The starting design is an antibody Fv modelled against 50S ribosomal protein L29 from Acidobacteriota.

Target: MAFMGGSAYAMANSLTDGYILPSPVNLKRLTTEELRELQFEVEKLLRDLRGIIPDQADSLALQKRNQRLMRLQQALSVIASFASLRARGRA

Starting design: VH: EVQLVESGGGLVQPGGSLRLSCAASGYTFSFYIINWVRQAPGKGLEWVGDIDPGDGSTNYNQNFKDRFTISRDKSKNTAYLQMNSLRAEDTAVYYCARENGFDSDTGALDYWGQGTLVTVSS VL: DIQMTQSPSSLSASVGDRVTITCRASESLNFFGFILLNWFQQKPGKAPKLLIYSASSLQSGVPSRFSGSGSGTDFTLTISSLQPEDFATYYCHQTLLLPYAFGQGTKVEIK

Predicted starting complex, target first:
Amino acid sequence: MAFMGGSAYAMANSLTDGYILPSPVNLKRLTTEELRELQFEVEKLLRDLRGIIPDQADSLALQKRNQRLMRLQQALSVIASFASLRARGRA
Amino acid sequence: EVQLVESGGGLVQPGGSLRLSCAASGYTFSFYIINWVRQAPGKGLEWVGDIDPGDGSTNYNQNFKDRFTISRDKSKNTAYLQMNSLRAEDTAVYYCARENGFDSDTGALDYWGQGTLVTVSS
Amino acid sequence: DIQMTQSPSSLSASVGDRVTITCRASESLNFFGFILLNWFQQKPGKAPKLLIYSASSLQSGVPSRFSGSGSGTDFTLTISSLQPEDFATYYCHQTLLLPYAFGQGTKVEIK
């Protein structure tokens, strides 16, 4: 149960595009280091996407950007929360 | 029809080794996690570990201190539980069960084999 | 690791009775809308059978007299009208964190 798609980068892109959802089933099989790698890739994609401002007259591009931002923000929240839960459960 | 069949159980002396098999049929083997669960006589269920048949990655209950190894052979649609340095407390019925992760994100063990008995006695 | 505790350890009831079994987790099993708690039935000499997943969702083929409820750390399995074939041991099971954990079981005997 390593990264879906073979890498943290591939998994982060699949989360961005909605091909997979961040869930306990997907995350619990990643090691702590793998979770950190996934979190890094999601943060990078989120930062990159925030830096791209589409033409405000292009409503489709704005809608797609907002969907991807929302997916990345949700994924980051879920990943960080799961890592914290797992660390606390080990204590 | 989804079917899991365990085999390979039997009588073994303490310190011995035994390999159990879990033959799967009726579904796409690589899509569902296989769990090993054991039950000592008159006792409850204890999770042993699991394997992703797609990439071969595994997880284990720490109580077994690396004495158990889970593997699979995709060409035979079969998962294995290799048990080494067996102790009397390892006497149990060993089940394999399919984890529902493909159809839903529940982790529920929706199909089980009939179990195979391992008896460790001097 | 998450510990699961069932109550009672055993009970005896008559056909037609309403039976309630409880399960308590040492940590909340809720996570972003998921509730990672399942219930199993096991008859003597047989493998466990999945009854309830996600705390309250009835597995296909399971009679509607079985129901599950609860969230967080406290969960309940209810059999609304006990039948002779419901004589079994019942287990709760968490799938939020590895290692997975089962409750110690509740044996239901028919009077």

Numbering runs sequentially along each chain. VL Phe31, Phe32, Phe34, Leu96 and Leu97 cover a largely nonpolar target patch that includes Pro24, Val78, Phe82 and Leu85. Nearby, VH Asp50 forms a salt bridge with target Arg29, while VH Glu99 and VL Tyr100 reach both Lys28 and Arg29.

All structures and outcomes here are model predictions, untested by experiment. Each mutant is compared with the template, the best design so far.

## Mutant 1

Q: Would VL F34Y be expected to raise or lower binding relative to the template?

A: Neither; predicted binding stays about the same. In CDR-L1, tyrosine rests against target Ser23 and Pro24 as phenylalanine does, and its hydroxyl makes no new bond to the target. The template stands.

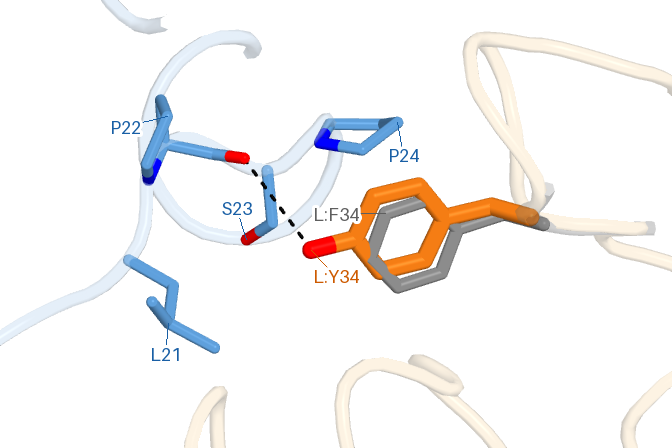
VL F34Y beside target Pro22, Ser23 and Pro24, with the old side chain gray, the new one orange and the target blue. These views use one predicted model apiece and draw its polar contacts as dashes; the description keeps to bonds found in a majority of the models.

## Mutant 2

Q: With VH D52F and D105N plus VL L36P and L98Q, is binding tightened or loosened?

A: Greatly loosened, by the look of the prediction, and the mutant has no reliable placement. In the template, VH Asp105 touches target Ser23, the two leucines graze the site, and VH Asp52 has no lasting contact. Proline might distort CDR-L1, but no single substitution can be blamed.

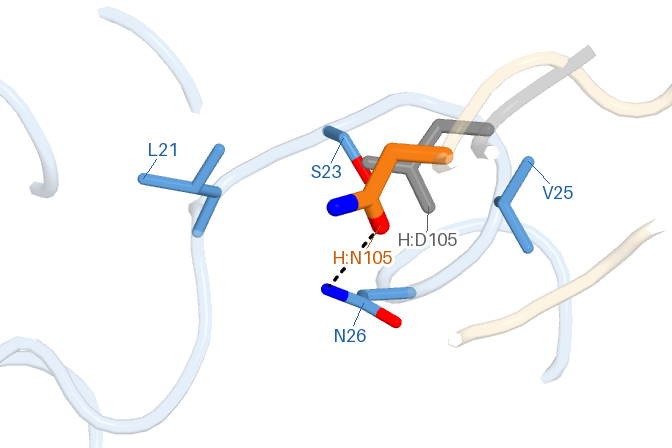
VH D105N with target Leu21, Ser23, Val25 and Asn26.

## Mutant 3

Q: How does a mutant with VH S57N, E99Y and D105K plus VL F31L stack up against the template?

A: Far behind it on predicted binding, with no dependable pose. It gives up the acid at VH 99 that pairs with target Lys28 and Arg29, adds positive charge, and replaces the VL Phe31 ring that spans the nonpolar patch. Any of these could contribute.

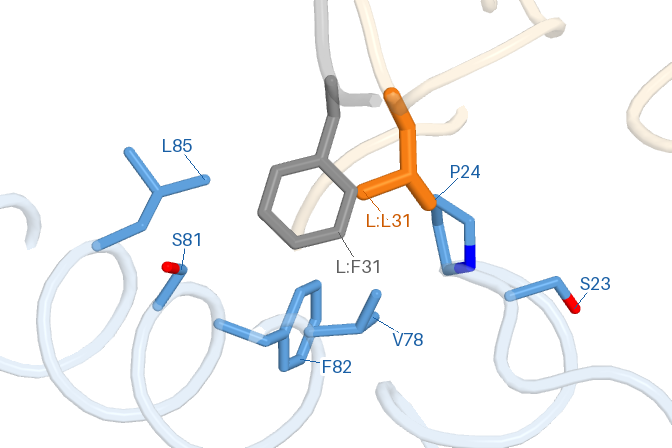
VL F31L, laid onto the template's pose, with target Pro24, Val78, Ser81, Phe82 and Leu85.

## Mutant 4

Q: True or false: VH D52S with VL F34Y, L96V and Y100W would favor binding.

A: False; the set is predicted to disfavor it strongly, and no convincing complex emerges. Valine shortens the side chain lying against target Pro24 and Leu85, and tryptophan removes a hydroxyl able to bond with Lys28 and Arg29. F34Y alone is neutral, but the others cannot be separated.

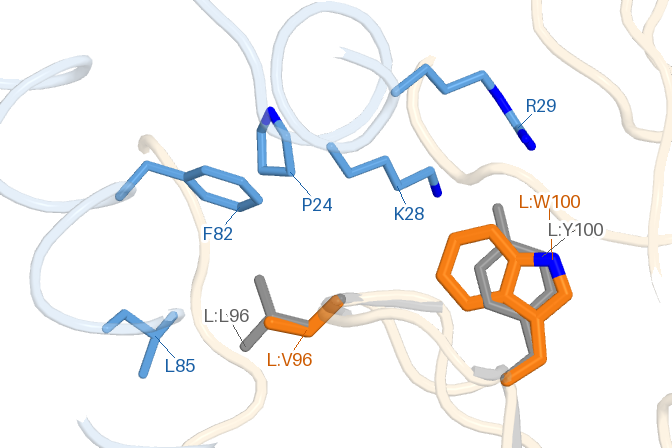
VL Y100W and L96V, laid onto the template's pose, with target Pro24, Lys28, Arg29, Phe82 and Leu85.

## Mutant 5

Q: Would VH D105Y with VL F32H help or hurt the interaction?

A: Help, the model says, and this mutant becomes the template. In CDR-H3, Tyr105 keeps aspartate's contact with target Ser23, reaches Leu21 and hydrogen-bonds to its backbone. In CDR-L1, His32 keeps phenylalanine's contacts with target Val78 and Ser81, adding Ser77 and a hydrogen bond to Ser81. Rings with polar groups seem to suit these mixed surfaces, though neither substitution earns the credit alone.

Elsewhere, VH Asp50 switches from target Arg29 to Lys28, VH Asp52 replaces Glu99 at Arg29, and VL Thr95 loses its backbone bond to Lys28.

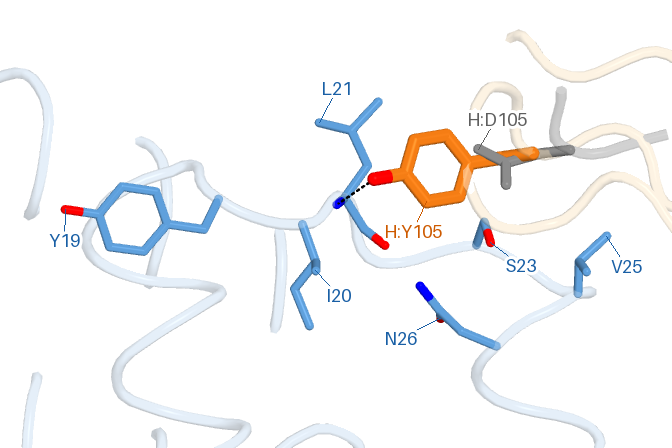
VH D105Y with target Tyr19, Ile20, Leu21, Ser23, Val25 and Asn26.

## Mutant 6

Q: Should VL L36K raise or lower binding?

A: Lower it sharply, the prediction suggests, leaving no trustworthy pose. The template's Leu36, in CDR-L1, sits against target Pro24. Lysine probably forces a charge into a nonpolar contact, on a target already positive nearby.

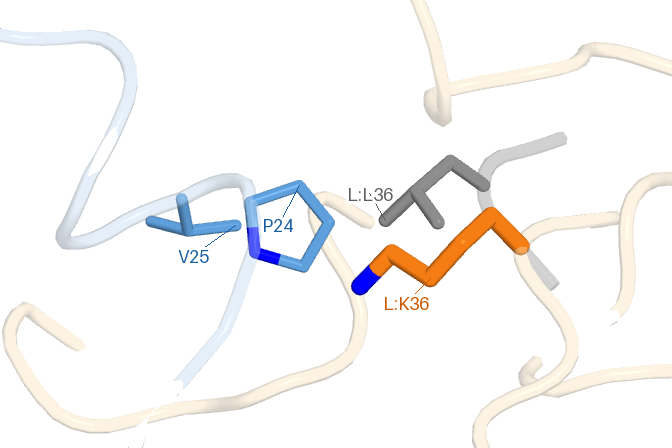
VL L36K beside target Pro24 and Val25.

## Mutant 7

Q: Does VH Y105V tighten or loosen binding?

A: It loosens it, as modelled. Valine still touches target Ser23 but loses both the packing and the backbone hydrogen bond at Leu21, presumably because it is too short. VH Phe102 gains target Met4, while the VH Asp50 bridge to Lys28 and the VL Leu36 contact with Pro24 disappear.

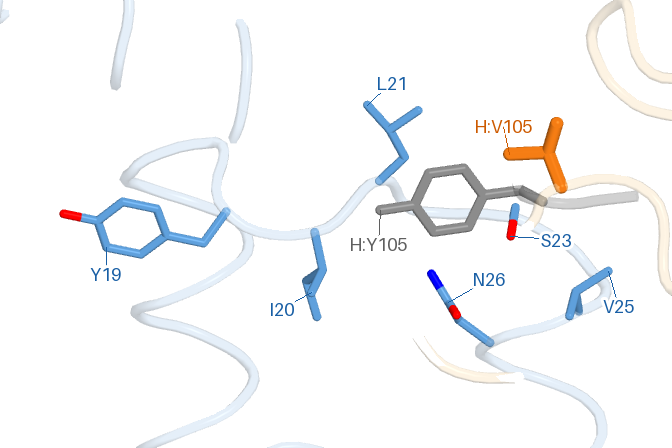
VH Y105V with target Leu21, Ser23, Val25 and Asn26.

## Mutant 8

Q: How does VH Y105G compare with the template?

A: It falls behind in predicted binding. Glycine abandons target Leu21, and VL Leu97 loses Arg86. New backbone hydrogen bonds, from VH Gly105 to target Ser23 and VH Gly101 to Asn26, apparently cannot replace the ring. Tyr105 stays.

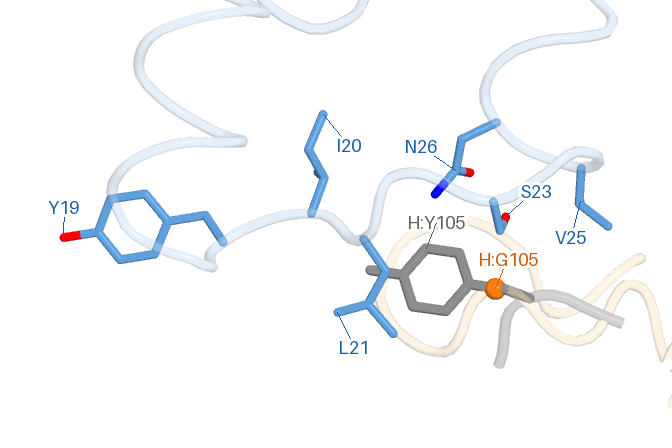
VH Y105G with target Leu21, Ser23, Val25 and Asn26.

## Mutant 9

Q: True or false: VL H32Q would favor binding.

A: False; it is expected to weaken binding. Glutamine keeps the contact with target Val78 and the hydrogen bond to Ser81, but loses Ser77. The bond alone therefore seems insufficient, and histidine's flat, rigid ring may fit this helix better.

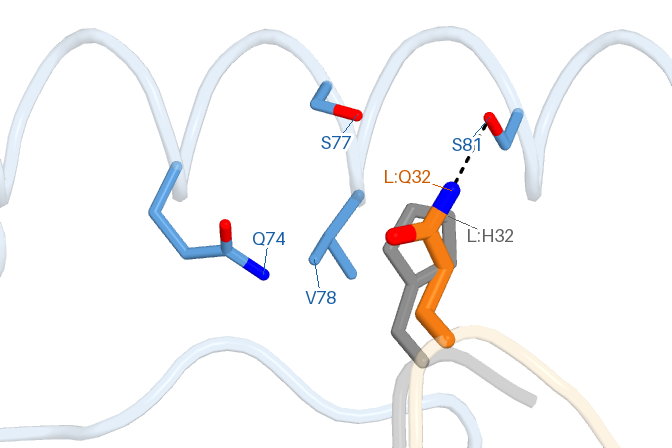
VL H32Q with target Gln74, Ser77, Val78 and Ser81.

## Mutant 10

Q: Would VL H32T help or hurt?

A: Hurt, according to the model. The shorter threonine touches only target Val78, giving up Ser77 and Ser81, which again suggests that reach matters. VH Asp50 also moves from target Lys28 to Arg29, VH Asp52 loses its salt bridge, and VL Leu97 leaves Arg86. His32 stays.

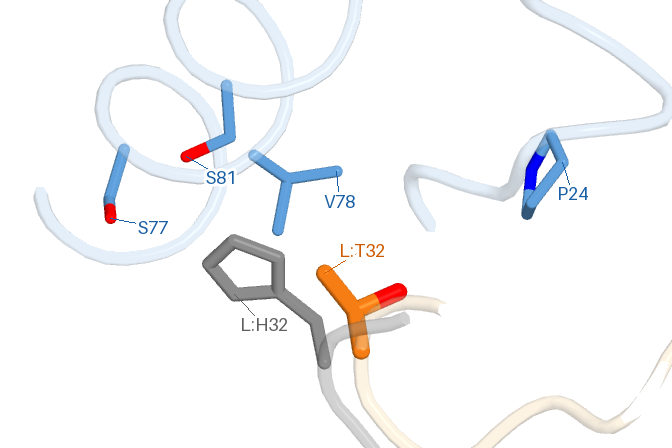
VL H32T with target Pro24, Ser77, Val78 and Ser81.

## Mutant 11

Q: Would VH I33T and S104G with VL F34Y and Y100W be expected to raise or lower binding?

A: Raise it, by prediction, so all four enter the template. In CDR-H1, Thr33 hydrogen-bonds to target Arg29 where isoleucine only leans on it. VL Tyr34 keeps Ser23 and Pro24 and now bonds to the backbone of Pro22. In CDR-L3, Trp100 stays against target Lys28 without tyrosine's hydrogen bond. VH 104 has no lasting contact either way, and VH Tyr105 loses Ser23 and its bond to Leu21.

The credit cannot be divided. F34Y and Y100W also appear in mutant 4, so a poor combination need not condemn its members.

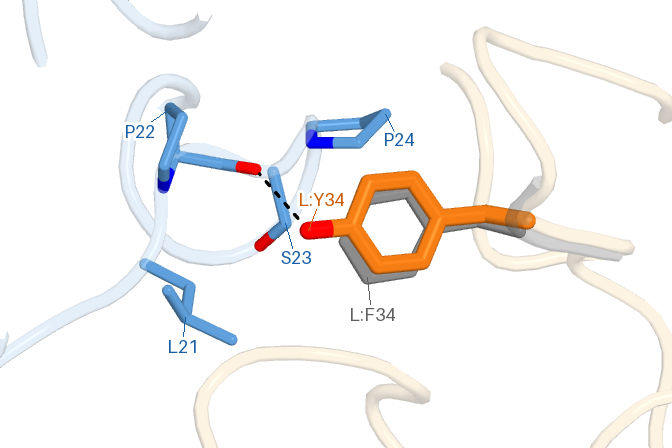
VL F34Y with target Leu21, Pro22, Ser23 and Pro24.

## Mutant 12

Q: With VH F31I, is binding tightened or loosened?

A: Seemingly neither, in the model. Unlike VL Phe31, this CDR-H1 residue makes no persistent target contact before or after, which probably explains the tolerance. The template is unchanged.

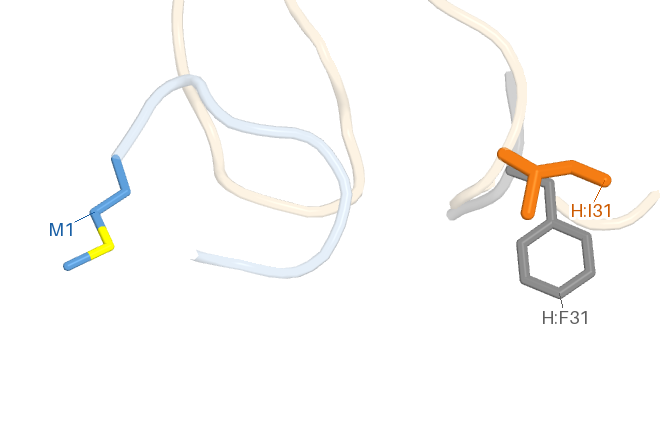
VH F31I near target Met1.

## Mutant 13

Q: How does VH G104A with Y105F stack up against the template?

A: Behind it on predicted binding. Phe105 keeps target Leu21 and adds Asn26, while position 104 still makes no lasting contact. Tyr105 has no hydrogen bond to the target in this template, so the contacts do not explain the decline.

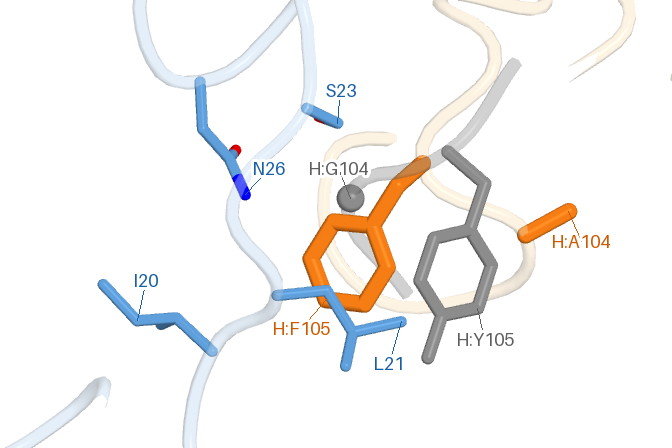
VH Y105F and G104A with target Ile20, Leu21, Ser23 and Asn26.

## Mutant 14

Q: True or false: VH S30K, D50I and G104A with VL L96A would favor binding.

A: False; predicted binding is far weaker, with no credible pose. D50I removes the acid that now bridges target Lys28 and Arg29, and L96A trims the side chain meeting Pro24 and Leu85. These are likelier causes than VH 30 and 104, which lack stable contacts, but none is isolated.

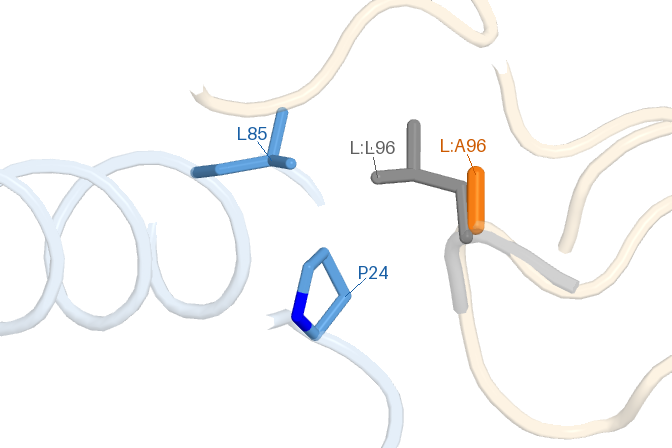
VL L96A, laid onto the template's pose, with target Pro24 and Leu85.

## Mutant 15

Q: Would VH I51Y with G101Q help or hurt?

A: Neither, really, as computed. The old residues only brush target Arg29 and Asn26, respectively, and the new ones make no lasting contact. At Arg29, a new salt bridge from VH Asp55 may offset lost contact with VH Asp52. The template stands.

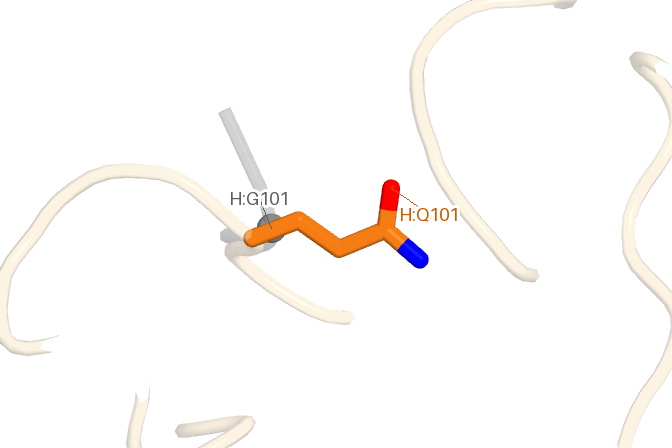
VH G101Q, with no target residue close enough to be drawn.

## Mutant 16

Q: Should VH D55N with VL L98Y raise or lower binding?

A: Lower it, the model indicates. Yet VL Tyr98 adds a hydrogen bond to leucine's contact with target Lys28, VH Tyr105 regains Ser23, and VH 55 still skims the target's N-terminus. The contacts leave the drop unexplained, although losing negative charge near a basic patch might matter.

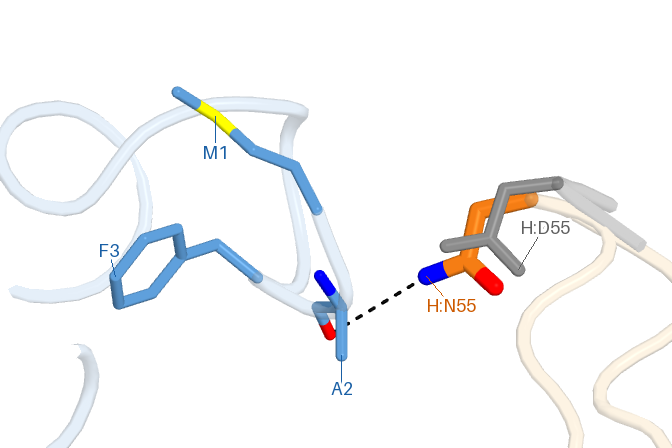
VH D55N with target Met1, Ala2 and Phe3.

## Mutant 17

Q: With VH N59V, is binding tightened or loosened?

A: Tightened, by the look of the model, making this the template. In CDR-H2, asparagine only grazes target Lys28 and Arg29, whereas valine settles against Arg29, plausibly along the nonpolar stretch of its side chain. VL Trp100 gains target Val25, though VH Asp52 loses Arg29 and VL Phe31 loses Val78.

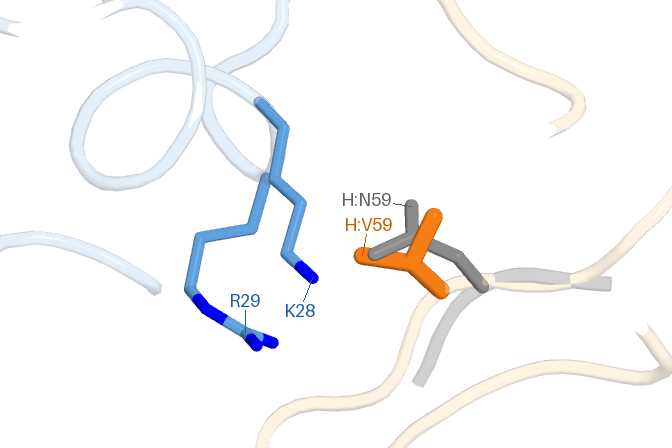
VH N59V with target Lys28 and Arg29.

## Mutant 18

Q: How does VH D50F compare with the template?

A: It is far behind in predicted binding. Phenylalanine touches target Lys28 but cannot replace aspartate's salt bridges to Lys28 and Arg29. VH Ser57 also loses Ala2 and a backbone bond to Arg29, and VL Leu97 loses Arg86, though VL Phe31 regains Val78. This CDR-H2 position appears to need its charge, its small size, or both.

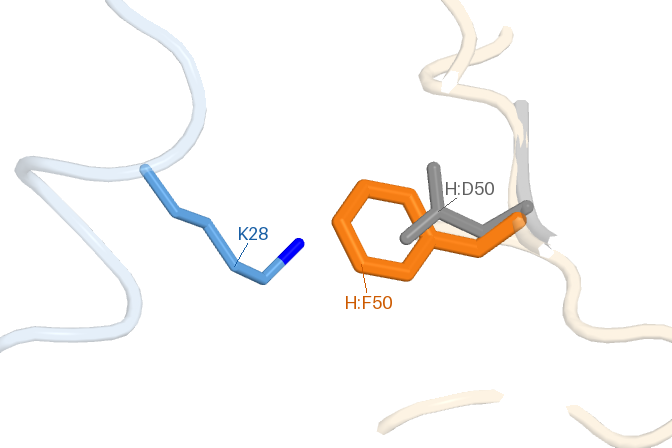
VH D50F beside target Lys28, with the old binder laid onto the new pose.

## The resulting design

Mutant 17 is the best overall, with a confidently modelled interface and far better predicted binding than the start. It carries VH I33T, N59V, S104G and D105Y, with VL F32H, F34Y and Y100W.

Final design: VH: EVQLVESGGGLVQPGGSLRLSCAASGYTFSFYTINWVRQAPGKGLEWVGDIDPGDGSTVYNQNFKDRFTISRDKSKNTAYLQMNSLRAEDTAVYYCARENGFDGYTGALDYWGQGTLVTVSS VL: DIQMTQSPSSLSASVGDRVTITCRASESLNFHGYILLNWFQQKPGKAPKLLIYSASSLQSGVPSRFSGSGSGTDFTLTISSLQPEDFATYYCHQTLLLPWAFGQGTKVEIK

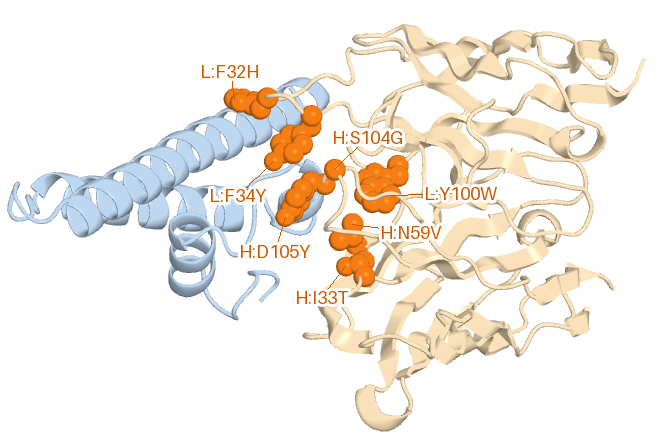
The whole final complex, with the target pale blue, the binder pale orange and side chains that differ from the start as orange spheres.

At target Lys28 and Arg29, the predictions favor acids for the charged tips, supplied by VH Asp50 and Glu99, with nonpolar neighbors such as VH Val59. VL Leu98 and Trp100 also flank Lys28. The patch around target Pro24, Phe82 and Leu85 suits hydrophobic side chains, supplied by VL Phe31, Leu36, Leu96 and Leu97.

At the edges, the favored residues are rings with polar groups: VL His32 against target Ser77, Val78 and Ser81, and VH Tyr105 against Leu21. VL Tyr34 bonds to target Pro22, though it gives no predicted gain when tried alone.

The predictions argue against lysine at VL 36, a bulky hydrophobe in place of VH Asp50, small residues at VH 105, and glutamine or threonine in place of VL His32. An extra hydrogen bond does not by itself ensure stronger predicted binding.